The site on this ChrR-like cupin domain-containing protein poses a mixed chemical problem: a binder must cover aromatic and aliphatic side chains, satisfy exposed loop backbone, and accommodate both acidic and basic residues nearby. The binder here is an antibody Fv. All structures and binding effects are computational predictions, with no experimental measurement behind them.

Target sequence: MKQQHFISKIGDRQWKKGVFHNSEYQPLWKERTEKSRTEAFIVKLNPGGFIPVHNHPGREYAYVLEGRMLAGGEPMEQGDFLTAGPGELHDIRTDTGVIFFIVIEEPIEIVEDSDD

Starting Fv: VH: EVQLVQSGAEVKKPGSSVKVSCKASGYTSSIKAISWVRQAPGQGLEWMGVIFPIRGTTNYAQKFQGRVTITADESTSTAYMELSSLRSEDTAVYYCARLSYSMGIWIEYWGQGTLVTVSS VL: NFMLTQPHSVSESPGKTVTISCTRSSGSDELQHLQWYQQRPGSAPTTVIYEDDERPSGVPDRFSGSIDSSSNSASLTISGLKTEDEADYYCQSYDFSSRSWVFGGGTKLTVL

Backbone model:
Amino acid sequence: MKQQHFISKIGDRQWKKGVFHNSEYQPLWKERTEKSRTEAFIVKLNPGGFIPVHNHPGREYAYVLEGRMLAGGEPMEQGDFLTAGPGELHDIRTDTGVIFFIVIEEPIEIVEDSDD
Amino acid sequence: EVQLVQSGAEVKKPGSSVKVSCKASGYTSSIKAISWVRQAPGQGLEWMGVIFPIRGTTNYAQKFQGRVTITADESTSTAYMELSSLRSEDTAVYYCARLSYSMGIWIEYWGQGTLVTVSS
Amino acid sequence: NFMLTQPHSVSESPGKTVTISCTRSSGSDELQHLQWYQQRPGSAPTTVIYEDDERPSGVPDRFSGSIDSSSNSASLTISGLKTEDEADYYCQSYDFSSRSWVFGGGTKLTVL
């Protein structure tokens, strides 16, 4: 098996519907080892979209590419960076839309199911 | 390696209740969201409900509303499913299943199953 | 809730490729967020595909999943079929309006 760096080209990606209200995403990378569950995505929240309150069993790293959002009620705009770890609960909301890059070291843990 | 270990098989009379436990082992983190799924002999899988343990929020399949109670104890990493007013058609293997979220949802791990037999 | 329909059984020879279908009943919503589970006799189910086409760690790459929006159906494809692949296979999705899980009826795969 040949080991090599990985490149995800924008022209090869498709938007997939996310499970959260008005959410879409593009998978970039998923680590396939016993020691790592790291995943990377591009996430788009359309106007009124949100990710419900959740916990971060592994650390996440997010960078806003376009638009704006509220993370735990705190504003973030293009160029802003967020990191969150275990016990650091927040939701993500946008009134006007946002696109961000994110790496998660573990799947997130939802506090409660969201309503439609 | 994470495992979901369920309590042992039970034989119950009609009209009684059963409470099945599901304990996460092999780590010290929270138990995360747990769904309960049952399978009657020779039949397919049937979803019963889910708990989100941080705040204890539950959502039950309509068929089981009023008979099922799902709870969680974060301190012991254990979820419980209690089914009351048992009937013979409740004879099934009951599974717990741990959910994981990213931008999608999936079952990360299944418990080994608990056979509940309801007979007079 | 909508329904997921699977063939009752499929069979194929070792080394060949088999495809198991899963079709959503009529409605306005597209099929999405598909999971596939394998259940060997006497055992708990295990997840072989999640989110349409993703494999959990440890699942061989000869298992693949896909969705066909035009037919509102999903497929589990197993190439290089092995005798240990003989099992029941269930598809599953979510009804977000009722916040419930929907399972297909299951497909018995026989490897002859």

Binder residues are marked HC (heavy chain) or LC (light chain), and unmarked residues belong to the target. Numbering is sequential along each chain. Each candidate is compared with the baseline, the best design up to that point.

## Candidate 1: HC Met103Phe

Once HC Met103Phe is in CDR-H3, predicted affinity is lower. The methionine lies against target Gly18, Phe20, Tyr25 and Val43 and makes a backbone hydrogen bond with Val19. Phenylalanine keeps that bond and reaches Phe41 and Ile51, but gives up Gly18, while HC Tyr101 loses its packing against Ile108. A rigid ring may fit this hydrophobic pocket less comfortably than a flexible thioether. Methionine stays.

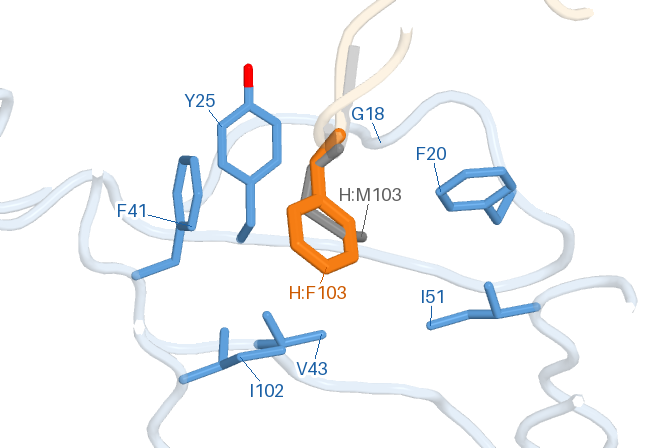
HC Met103Phe, with the old side chain in gray, the new one in orange, and target residues including Phe20, Tyr25, Phe41 and Val43 in blue. These views use one predicted model apiece and draw its polar contacts as dashes; the text counts only contacts that most of the models share.

## Candidate 2: LC His33Trp

Upon LC His33Trp in CDR-L1, the complex is predicted to form less readily. Histidine rests on target Val19. Tryptophan also covers Gly18 and hydrogen-bonds to the backbone of Lys17 and Gly18. These apparent gains do not explain the decline, and histidine is retained.

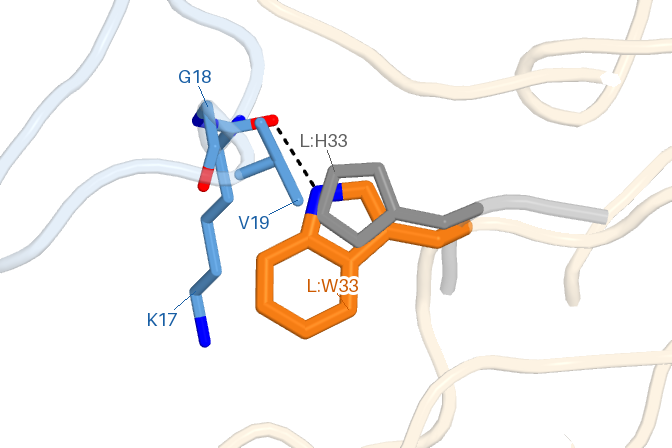
LC His33Trp beside target Lys17, Gly18 and Val19.

## Candidate 3: LC Asp52Glu

Per the model, binding after LC Asp52Glu in CDR-L2 moves neither up nor down. Aspartate only grazes target Lys16, and the longer glutamate finds no lasting partner, so this acid seems to contribute little. The baseline stands.

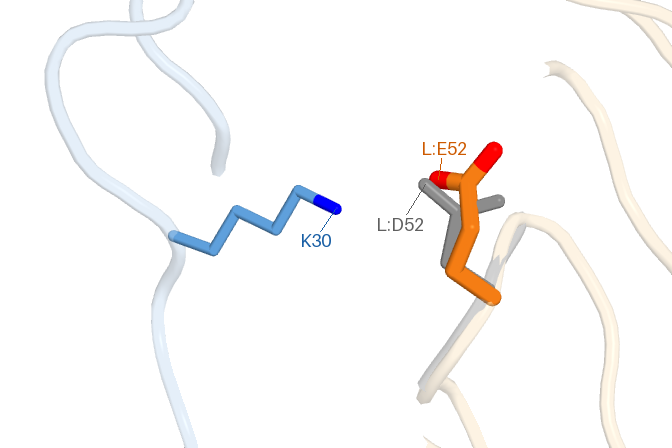
LC Asp52Glu near target Lys30, with the old binder superimposed on the new pose.

## Candidate 4: HC Ser100Tyr

The predicted affinity conferred by HC Ser100Tyr in CDR-H3 exceeds that of the baseline. Serine touches only target Pro107, whereas tyrosine spans Pro107 and Arg37. Elsewhere, HC Met103 gains contact with Phe41, and LC Arg99 with Asp113. An aromatic ring offers a broad face to proline and arginine side chains, which plausibly accounts for the improvement. The substitution is carried forward.

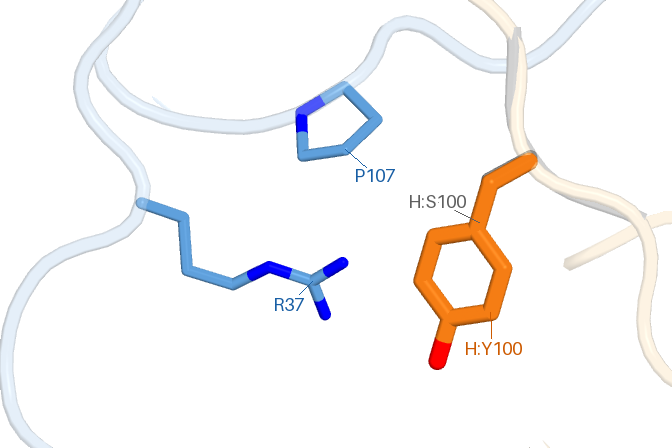
HC Ser100Tyr with target Arg37 and Pro107.

## Candidate 5: HC Met103Tyr

With HC Met103Tyr, the Fv is expected to bind far more loosely than the baseline. Tyrosine preserves the methionine's contacts and adds target Ile102. However, HC Tyr101 loses its backbone hydrogen bond with Ile108, HC Ser102 leaves Phe41, and HC Lys32 no longer packs against Glu109. New hydrogen bonds elsewhere, to Glu39 and Lys16, do not compensate. The ring probably disturbs the seating of CDR-H3, and its hydroxyl may be costly to bury. Methionine is kept.

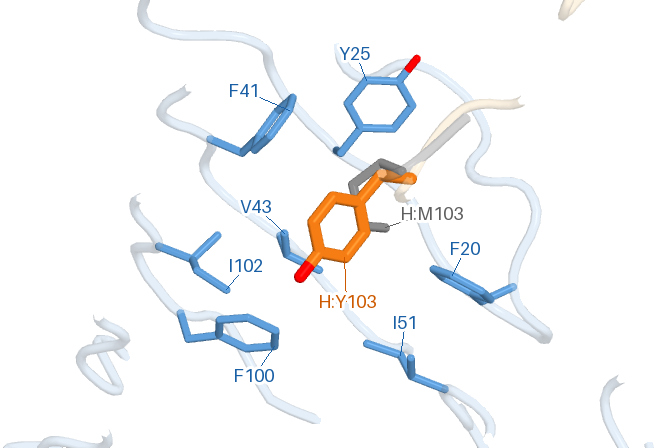
HC Met103Tyr among target Phe20, Tyr25, Phe41, Val43 and Ile102.

## Candidate 6: LC Glu51His

Once LC Glu51His is in CDR-L2, computed affinity falls. Glutamate makes only glancing contact with target Lys16, Val19 and Tyr25. Histidine gains a backbone hydrogen bond to Lys16, but HC Tyr101 separates from Phe20 and HC Trp106 from Pro107. The lost hydrophobic packing may outweigh the polar gain, and the substitution is dropped.

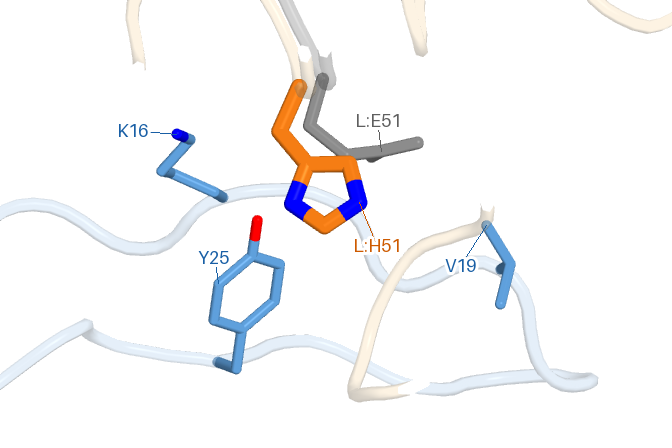
LC Glu51His near target Lys16, Val19 and Tyr25.

## Candidate 7: HC Leu99Arg

Upon HC Leu99Arg in CDR-H3, the modelled complex forms less readily. Leucine has no persistent target contact. Arginine just brushes Asp113, while LC Arg99 loses its hydrogen bond to that residue's backbone. The added charge may unsettle an existing interaction without supplying a firm replacement. Leucine remains.

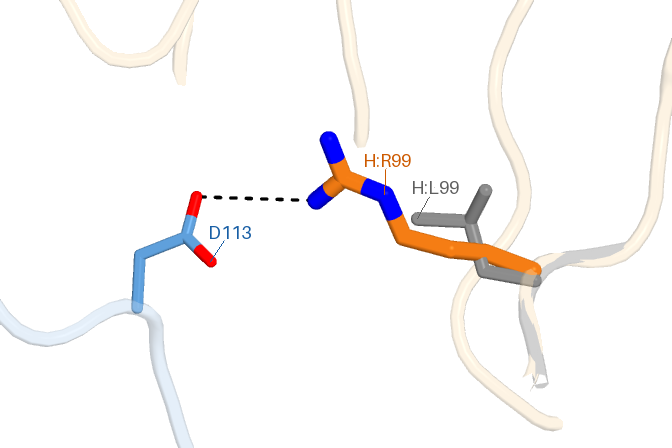
HC Leu99Arg with target Asp113.

## Candidate 8: HC Phe52Tyr

Per the model, HC Phe52Tyr in CDR-H2 leaves binding level with the baseline. Both rings sit against target Ile110 and Asp113, and tyrosine adds a hydrogen bond to Asp113. Among other changes, LC Arg99 gains a salt bridge to Asp113, while LC Asp53 loses one to Lys16 and HC Met103 leaves Phe41. Gains and losses appear to cancel, and phenylalanine is kept.

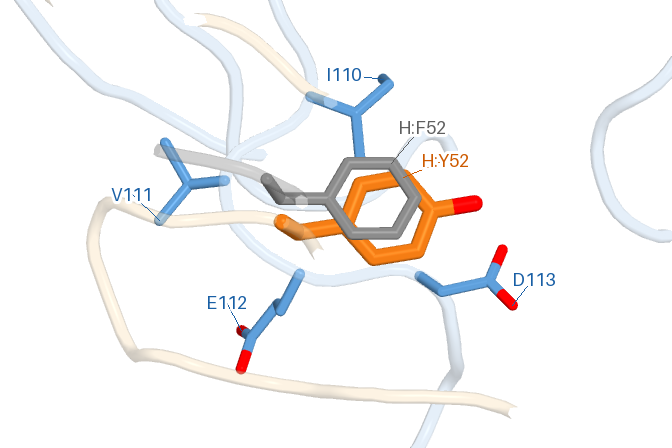
HC Phe52Tyr alongside target Ile110 through Asp113.

## Candidate 9: HC Ile54Pro

The computed affinity conferred by HC Ile54Pro in CDR-H2 about equals that of the baseline. Either residue presents a nonpolar surface to target Val111, which may explain the tolerance. Salt bridges form from HC Arg98 to Glu109 and from LC Arg99 to Asp113, but the latter replaces a hydrogen bond, and HC Arg55 loses contact with Val111. Proline is not adopted.

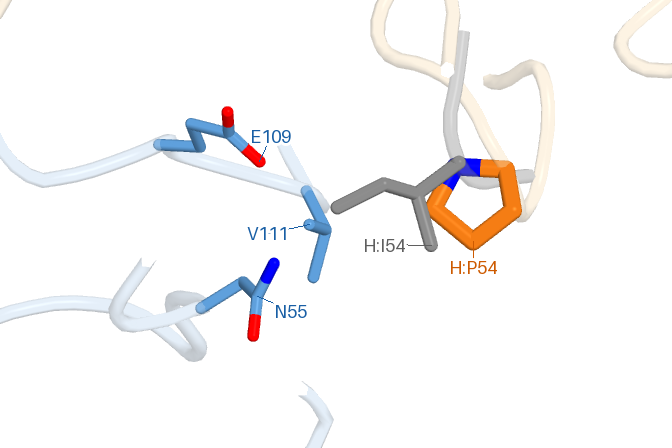
HC Ile54Pro with target Asn55, Glu109 and Val111.

## Candidate 10: HC Ile54Leu

With HC Ile54Leu, the Fv is expected to bind more tightly than the baseline. Where isoleucine simply touches target Val111, leucine contacts both Val111 and Glu112 and forms a backbone-to-backbone hydrogen bond with Val111. HC Pro53 also meets Val111, and LC Gln32 and LC Phe96 gain interactions with Lys17, although other contacts to Val111, Phe41 and Lys16 lapse. Lacking both isoleucine's β-branch and proline's ring, leucine may let the two backbones pair more easily. It joins HC Tyr100 in the baseline.

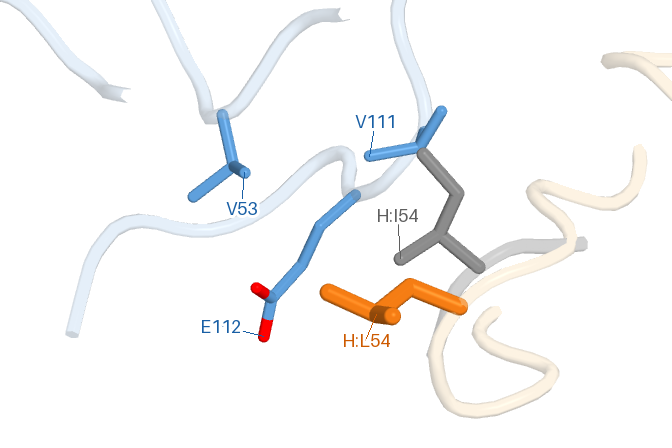
HC Ile54Leu with target Val53, Val111 and Glu112, the old binder overlaid on the new pose.

## Candidate 11: LC Glu30Arg

Once LC Glu30Arg is in CDR-L1, predicted affinity is essentially unchanged. Neither side chain engages the target consistently, so the charge reversal probably goes unfelt. Glutamate stays.

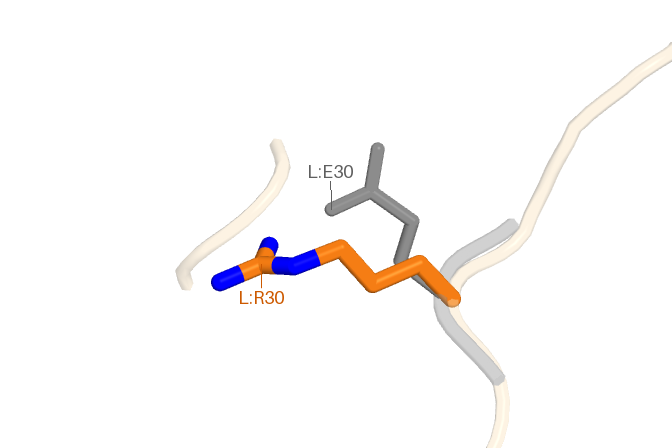
LC Glu30Arg, with no target residue near enough to be drawn.

## Candidate 12: HC Ser102Thr

Upon HC Ser102Thr in CDR-H3, the complex is predicted to form about as readily. Serine contacts target Phe41, and threonine extends this to Ile104 and Pro107. There seems to be room for the extra methyl group, but no clear benefit. Serine is retained.

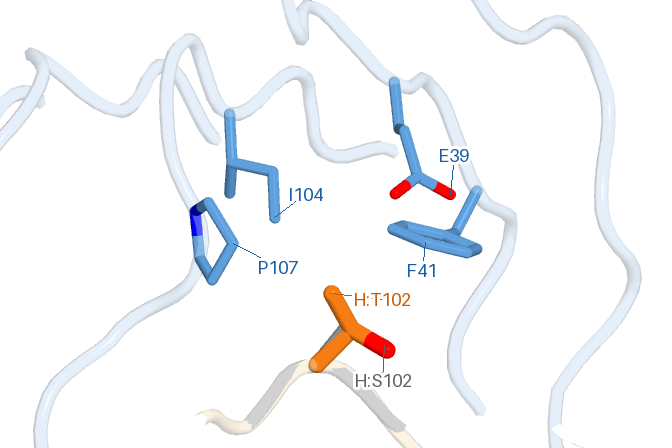
HC Ser102Thr among target Glu39, Phe41, Ile104 and Pro107.

## Candidate 13: HC Met103Phe

Per the model, binding after HC Met103Phe, now in a baseline carrying HC Tyr100 and HC Leu54, moves sharply downward. Phenylalanine keeps the backbone bond to target Val19 and the packing with Phe20, Tyr25 and Val43, and adds Phe41. The contacts alone do not explain so large a loss, though it agrees with the inference that this pocket accommodates rings poorly. Methionine again stays.

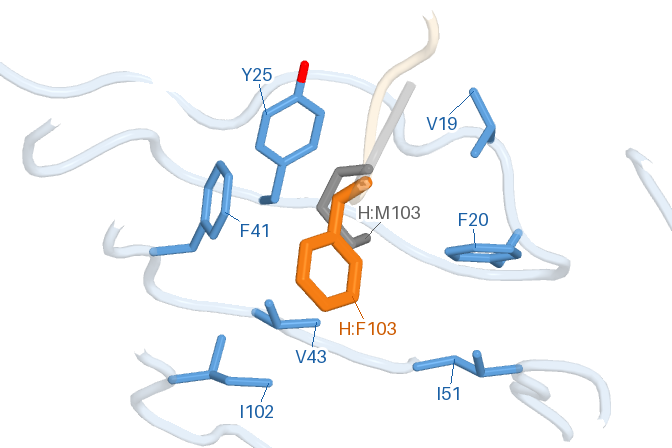
HC Met103Phe with target Val19, Phe20, Tyr25, Phe41 and Val43.

## Candidate 14: HC Ala33Ile

The predicted affinity conferred by HC Ala33Ile in CDR-H1 trails that of the baseline. Both residues scarcely reach target Ile110, but with isoleucine the binder shifts on the target. HC Leu54 loses its backbone bond with Val111, HC Pro53 its packing there, and HC Arg55 its salt bridge with Glu112. Some new packing forms, but HC Glu1 also approaches the like-charged Glu34. The added bulk probably displaces CDR-H2, and alanine is kept.

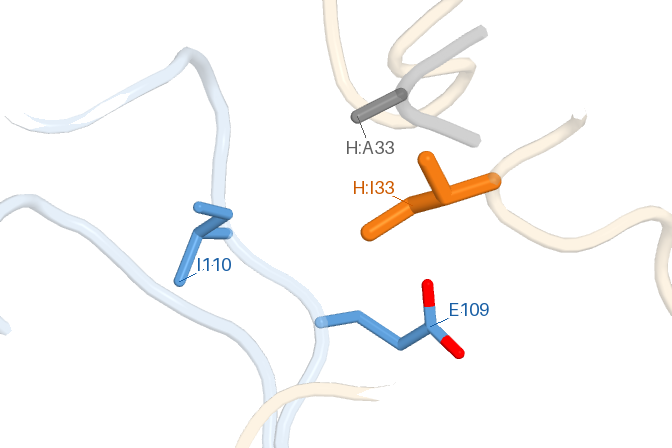
HC Ala33Ile near target Glu109 and Ile110.

## The resulting design

The best design overall combines HC Ser100Tyr and HC Ile54Leu. It is predicted to bind far better than the starting Fv, and its interface is modelled with confidence.

Final Fv: VH: EVQLVQSGAEVKKPGSSVKVSCKASGYTSSIKAISWVRQAPGQGLEWMGVIFPLRGTTNYAQKFQGRVTITADESTSTAYMELSSLRSEDTAVYYCARLYYSMGIWIEYWGQGTLVTVSS VL: NFMLTQPHSVSESPGKTVTISCTRSSGSDELQHLQWYQQRPGSAPTTVIYEDDERPSGVPDRFSGSIDSSSNSASLTISGLKTEDEADYYCQSYDFSSRSWVFGGGTKLTVL

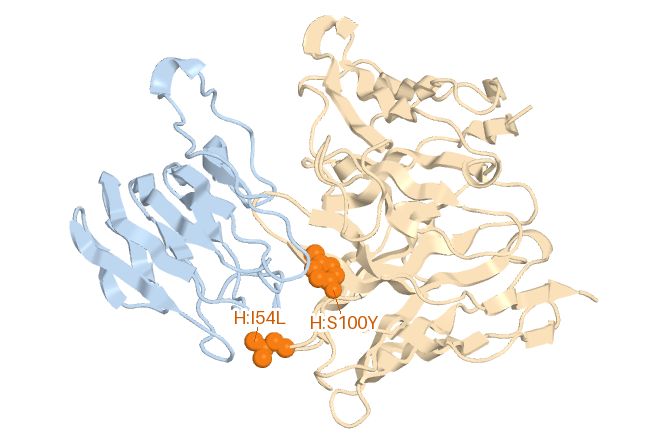
The final complex, with the target in pale blue, the binder in pale orange, and HC Tyr100 and HC Leu54 as orange spheres.

## What this target wants

The predictions favor an interface centered on CDR-H3. Flexible HC Met103 occupies the pocket formed by target Phe20, Tyr25 and Val43, while aromatic HC Tyr100, HC Tyr101 and HC Trp106 cover Pro107, Ile108 and Ile110 between them. HC position 102 accepts serine or threonine. In CDR-H2, either phenylalanine or tyrosine serves at HC position 52, and leucine is preferred at HC position 54.

Backbone hydrogen bonds to target Val19, Ile108 and Val111 anchor these loops, and LC Gln32, LC His33 and LC Phe96 cover the stretch from Lys17 to Val19. Complementary charges complete the interface: HC Glu108 and LC Glu54 face the basic Arg37, Lys30 and Arg32, while HC Lys32, HC Arg55 and LC Arg99 face the acidic Glu109, Glu112 and Asp113.

The predictions disfavor phenylalanine or tyrosine at HC position 103, the bulkier replacements tried at position 33 of either chain, arginine at HC position 99 and histidine at LC position 51. Extra local contacts alone are a poor guide, and are best weighed against what happens to backbone pairing and packing across the rest of the site.